# Substitutions in a nanobody directed at a Bacillota acyl carrier protein

The acyl carrier protein of Bacillota is small, helical and acidic, with nonpolar side chains lying close to carboxylates and hydroxyls. A binder at such a site faces the problem of burying hydrocarbon without stranding polar groups away from water.

Target sequence: MTTFERVKNIIVDSLSCDADQVTLEANLKEDLDADSLEAVELIMAIEDEFGIEIPDEVSTTISTVQQIVDYIDQNA

Starting nanobody: QVQLQESGGGLVQAGGSLRLSCAASGSRVEYATTTWYRQAPGKQREWVATMDIEGNTEYASSVEGRFTLSRDNAKNTVYLQMNSLKPEDTAVYYCNLKILFFDYWGQGTQVTVSS

Here is the predicted structure of the unmutated complex.
Amino acid sequence: MTTFERVKNIIVDSLSCDADQVTLEANLKEDLDADSLEAVELIMAIEDEFGIEIPDEVSTTISTVQQIVDYIDQNA
Amino acid sequence: QVQLQESGGGLVQAGGSLRLSCAASGSRVEYATTTWYRQAPGKQREWVATMDIEGNTEYASSVEGRFTLSRDNAKNTVYLQMNSLKPEDTAVYYCNLKILFFDYWGQGTQVTVSS
């Protein structure tokens, strides 16, 4: 599975959203209706899945699916 | 939906103390960088103090040594203890929570320090 496909599965599970809504361009808050608690839990689930740590200064700038995928591809 | 409720403001004589509370619902204070700002009539909003998610605190020079931030995760509340209050501390105090790219504000609580 691609990084995007793995991230998409986590997003669908965490946010209980429609898989068709999860595109690379999707904004977690604006398009997928994540609230702050869901977003924190999603970031933690991503870290666990990929065995990585996303620093606080990076996680505060992440708002789209593409940004999550890019960070993973650069650091995992 | 995240909501912030500030409380603990009021009228106090110079040299007195107040403790402001910022109670959160719909999210958690331990996930937030919490900042207090204040604004007196006719003045720009002024940064007062910040606590990061690890609990590290930083204070404006005008309040350092007199004000203390703390957090109670069980009550989901952040506190600003204000001691040795001065008339120039008179302002509306605002609680701000930043969680990832989310930014939340309370409506403010009035603090009035009389001489």

All structures and binding outcomes described here were computed, not measured. Residues were numbered sequentially along each chain, without an antibody numbering scheme. Each mutant was made from, and compared with, the current lead, initially the starting nanobody, whose position on the target could not be modelled reliably.

## L100F

With L100F in CDR3, the binder was predicted to bind worse. Neither the leucine nor the phenylalanine form docked convincingly, so contacts could not explain the difference.

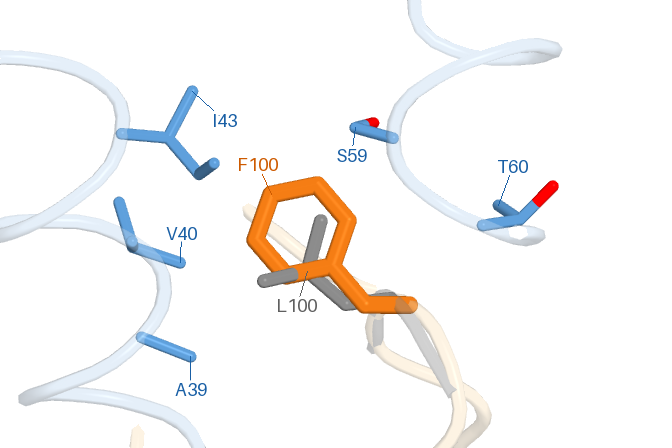
L100F near target Ala39, Val40 and Ile43, with the old side chain gray, the new one orange and target residues blue. Dashes in these pictures mark polar contacts in a single prediction; the description keeps to bonds found in a majority of the models.

## F101M

Following F101M, also in CDR3, predicted binding was enhanced. A credible pose emerged, with Met101 grazing target Leu28, Ala39, Thr60 and Ile62. A flexible thioether chain may have fitted this largely nonpolar patch more easily than a rigid ring. The mutant became the current lead.

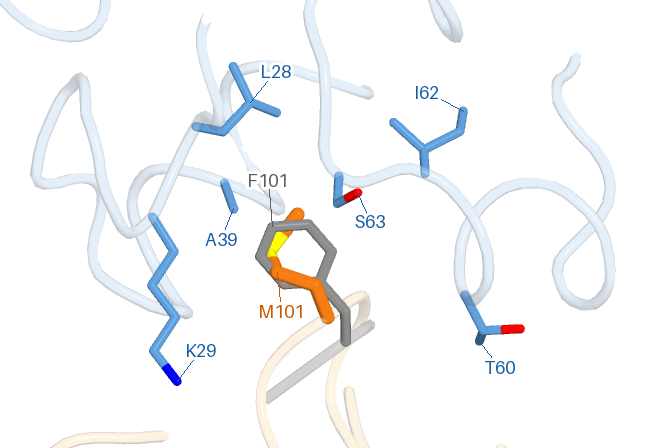
F101M with target Leu28, Ala39, Thr60 and Ile62.

## M101F and F102Q

Introduced together, M101F and F102Q severely compromised the predicted affinity. Binder Phe102 had rested against target Lys29, Ala34, Asp35 and Ser36, but the mutant had no dependable pose. Restoring Phe101 could alone account for this, leaving the effect of glutamine unresolved.

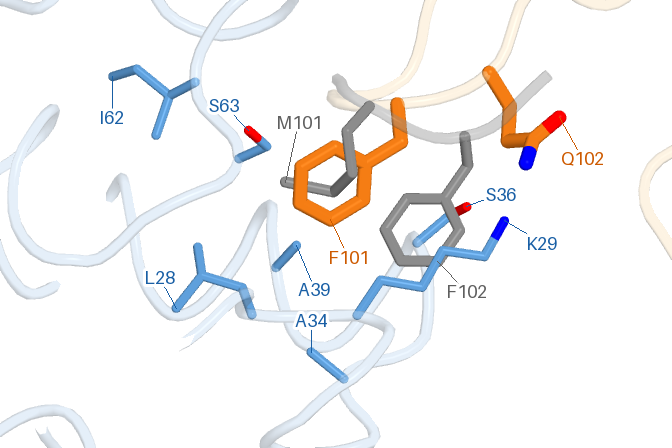
M101F and F102Q with target Leu28, Lys29, Ser36, Ala39 and Ile62.

## I53T

I53T, in CDR2, left the expected affinity essentially as it was. Threonine kept isoleucine's packing against target Asp56 and added a hydrogen bond, whose value may have been offset by the cost of desolvation. The substitution was not retained at this stage.

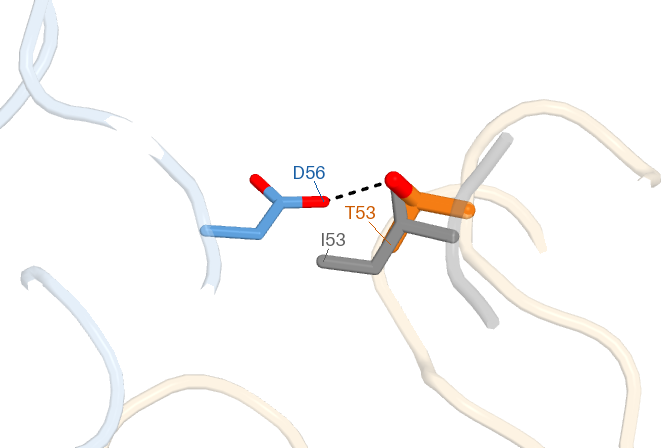
I53T beside target Asp56.

## S27N

In the S27N variant, the modelled interaction was weakened. Both serine and asparagine at this CDR1 position hydrogen-bonded to target Ser36. However, binder Tyr31 exchanged target Leu37 for Met44, and binder Tyr104 gained a hydrogen bond to Ser36, suggesting that the larger amide shifted the interface unfavorably.

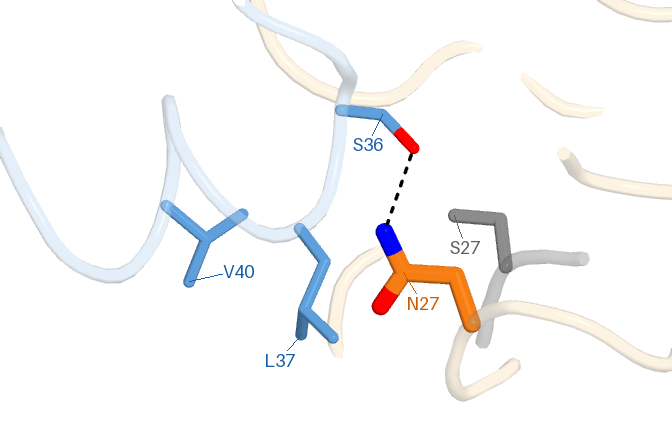
S27N with target Ser36, Leu37 and Val40.

## F102I

The F102I mutant looked like a large step backward in predicted binding. With the ring that had covered target Lys29 and Ala34 through Ser36 removed, no reliable pose remained. Hydrophobicity alone was evidently insufficient, and a broad, flat face probably mattered.

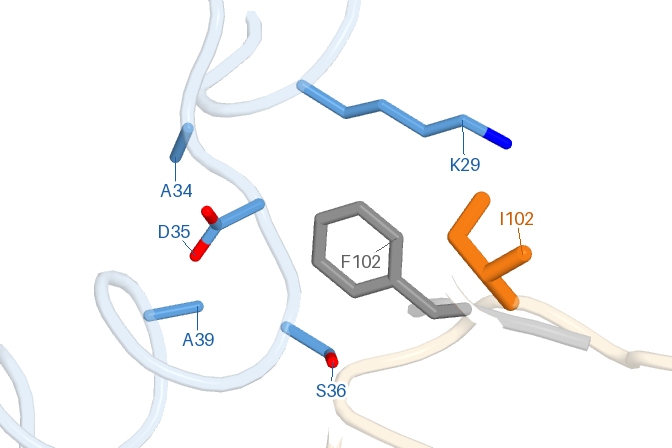
F102I laid onto the earlier design's pose, with target Lys29, Ala34, Asp35 and Ser36.

## L100V

When L100V was made, the binder was predicted to bind better. Valine kept leucine's contacts with target Ala39, Val40 and Ser59 and added Ile43. The shorter side chain plausibly let CDR3 settle more closely against the helices. This mutant became the current lead.

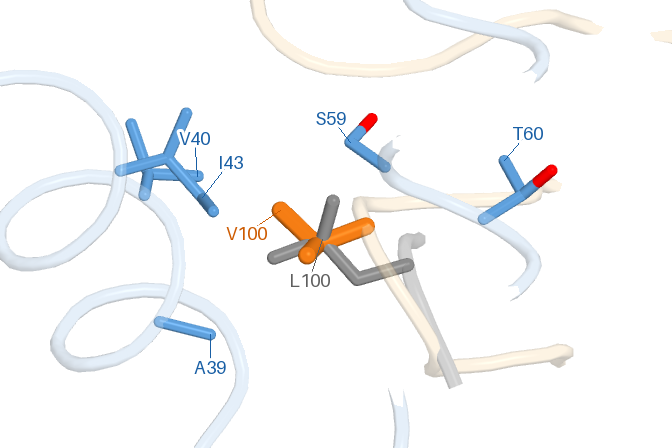
L100V with target Ala39, Val40, Ile43 and Ser59.

## Y31W

Following Y31W in CDR1, computed binding was reduced. Tryptophan lay against target Leu37 and Val40 just as tyrosine had, so the contacts did not explain the loss.

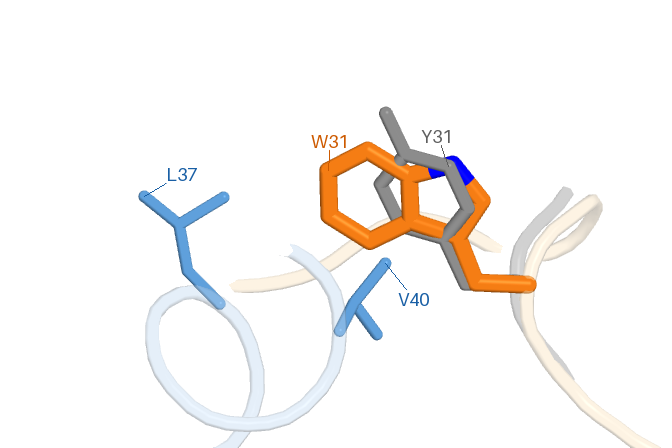
Y31W with target Leu37 and Val40.

## S27H

Introduced into the binder, S27H gave a sharply lower predicted affinity. Serine had hydrogen-bonded to target Ser36, whereas the histidine mutant could not be placed with confidence. Taken with the asparagine result, this suggested that there was little room at position 27.

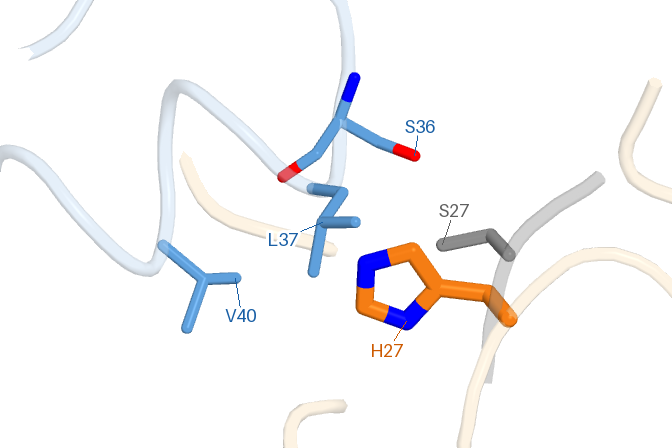
S27H with target Ser36, Leu37 and Val40.

## E54K

E54K, in CDR2, left the modelled affinity about the same. Glutamate had made no stable contact, while lysine formed a salt bridge with target Glu53. Ion pairs exposed to water often contribute little, which may have applied here. The current lead was kept.

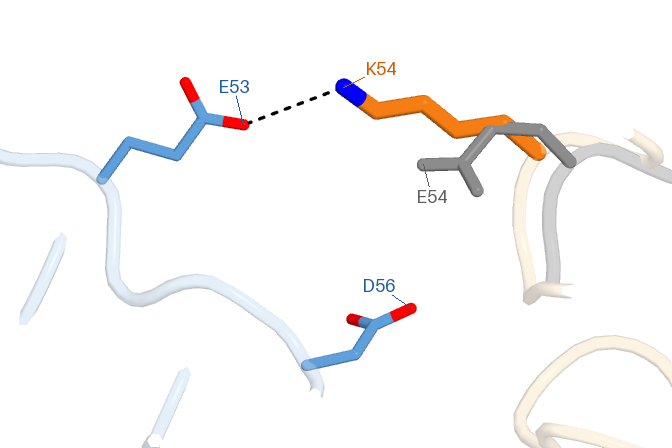
E54K with target Glu53 and Asp56.

## M101I

In the M101I variant, the predicted interaction was greatly weakened. Methionine had nestled against target Leu28, Ala39 and Ile62, but isoleucine yielded no trustworthy pose. Since phenylalanine had also fared poorly, this patch appeared to prefer a flexible, unbranched chain.

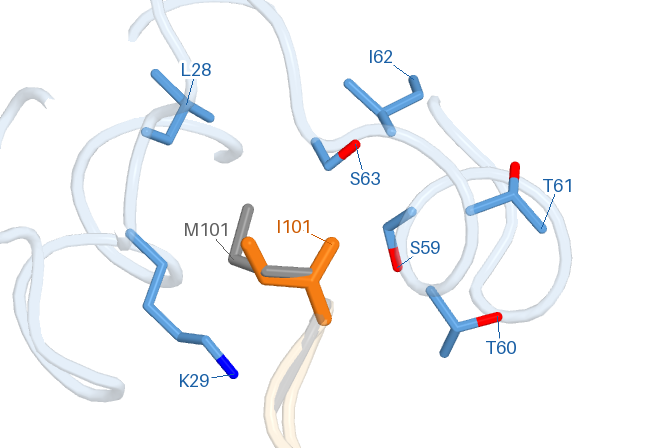
M101I with target Leu28, Thr60 and Ile62.

## Y31D

The Y31D mutant appeared to be a setback for predicted binding. Aspartate still touched target Val40 but no longer Leu37, and target Ser36 lost both its hydrogen bond with binder Ser27 and its packing with binder Tyr104. A short carboxylate was probably poor cover for nonpolar residues on an acidic protein.

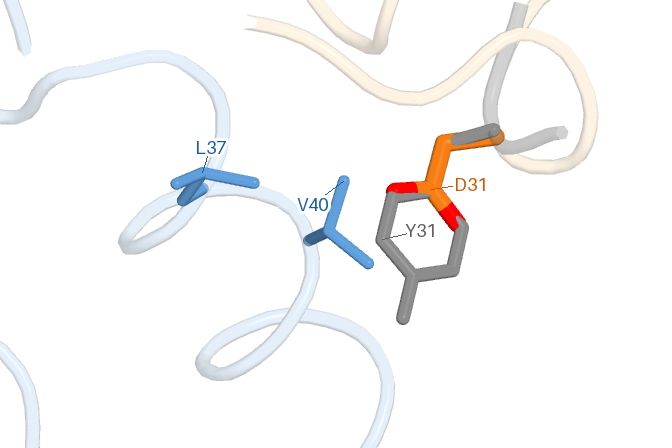
Y31D with target Leu37 and Val40.

## T33I and I53T

When T33I in CDR1 and I53T in CDR2 were made together, the binder was expected to bind better. Ile33 packed against target Asp56, where threonine had made no lasting contact. Thr53 kept its predecessor's packing on that aspartate and added hydrogen bonds, one involving backbone. Binder Asp52 also came near Asp56, a potentially repulsive pairing.

I53T alone had been neutral in an earlier lead, pointing to Ile33 or to cooperation between the two, although T33I was never tested singly. Both substitutions were carried forward.

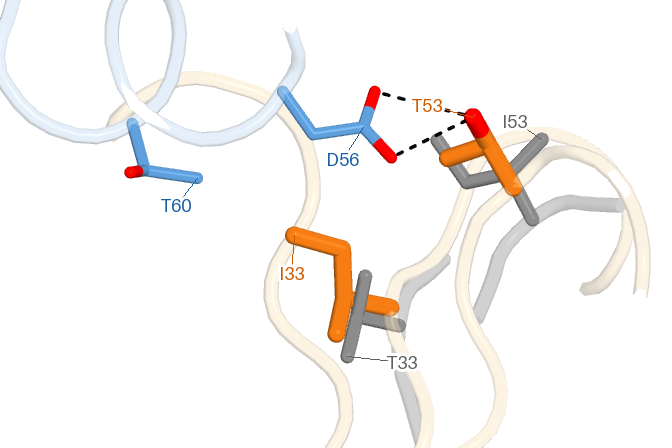
T33I and I53T with target Asp56 and Thr60.

## I33N and F102W

Following I33N and F102W, predicted binding was greatly reduced. Asn33 lost the contact with target Asp56, while Trp102 kept phenylalanine's partners and added Ala34. Binder Val100 lost target Ile43 and Ser59, and binder Met101 traded Ala39 for Ser63. The larger ring may have displaced CDR3, but the two substitutions could not be separated.

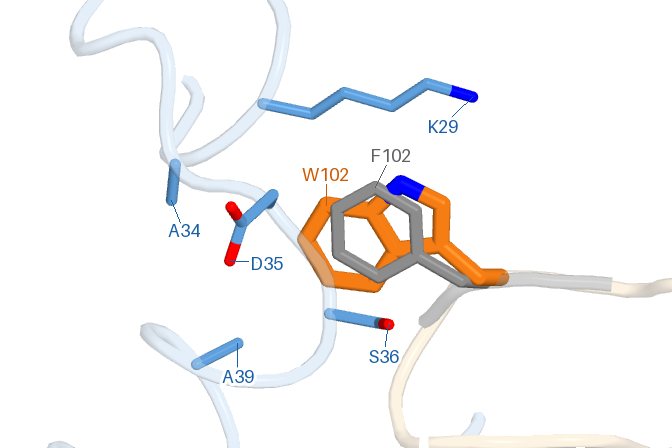
F102W with target Lys29, Ala34, Asp35, Ser36 and Ala39.

## D52N and V100Y

Introduced as a pair, D52N and V100Y left the computed affinity badly compromised. Asn52 removed the like-charge pairing with target Asp56 but only brushed that residue. Tyr100 kept valine's partners, while binder Met101 exchanged target Ile62 for Ser63. Crowding by tyrosine would agree with the earlier preference for valine, although D52N could also have contributed.

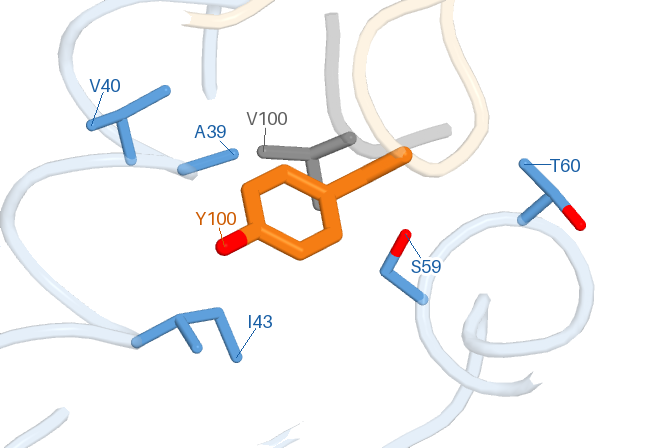
V100Y with target Ala39, Val40, Ile43 and Ser59.

## I33S

I33S weakened the predicted affinity. Serine made only glancing contact with target Asp56, against which isoleucine had packed. This single substitution supported the inference that nonpolar bulk at position 33 was useful, even beside an acidic residue.

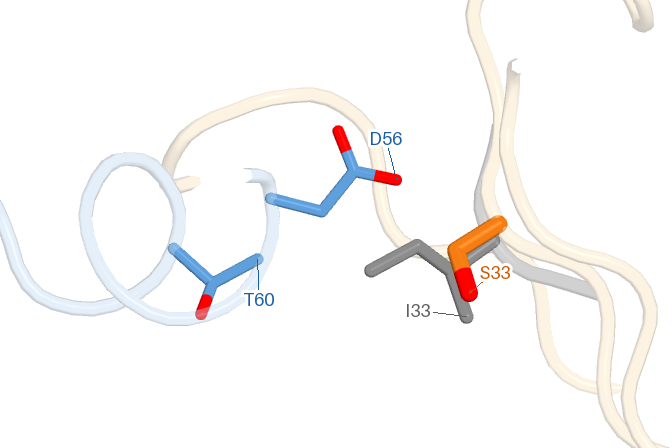
I33S with target Asp56 and Thr60.

## What the target asked of a binder

The best design overall combined T33I, I53T, L100V and F101M. It had a confidently modelled interface and was predicted to bind far better than the starting nanobody.

Final nanobody: QVQLQESGGGLVQAGGSLRLSCAASGSRVEYAITTWYRQAPGKQREWVATMDTEGNTEYASSVEGRFTLSRDNAKNTVYLQMNSLKPEDTAVYYCNLKIVMFDYWGQGTQVTVSS

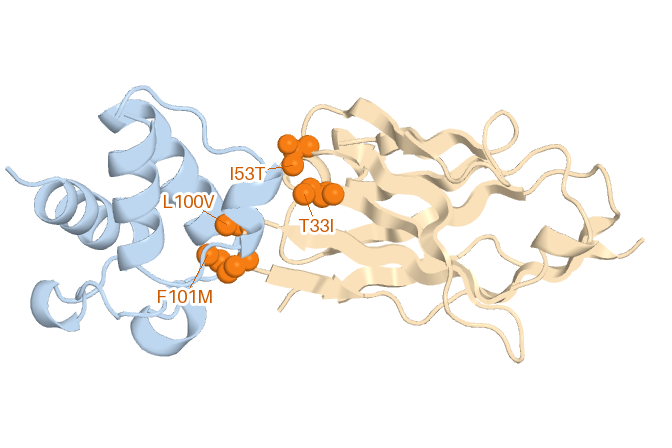
The whole final complex, with the target pale blue, the binder pale orange and side chains that differ from the start as orange spheres.

The predictions favored a closely fitted, nonpolar CDR3: compact Val100 against target Ala39, Val40 and Ile43; flexible Met101 against Leu28, Ala39 and Ile62; and the flat ring of Phe102 across Lys29, Asp35, Ser36 and Ala39. Binder Ile99 and Tyr104 added packing on target Ser36.

Around this core, they favored small Ser27 hydrogen-bonding to target Ser36, Tyr31 covering target Leu37 and Val40, and nonpolar Ile33 together with hydrogen-bonding Thr53 at target Asp56.

They disfavored larger side chains at binder position 27, tryptophan or aspartate at 31, small polar residues at 33, isoleucine at 101 or 102, phenylalanine at 101 and probably aromatic rings at 100. An added salt bridge or hydrogen bond did not by itself improve predicted binding, which appeared to depend more on side-chain shape.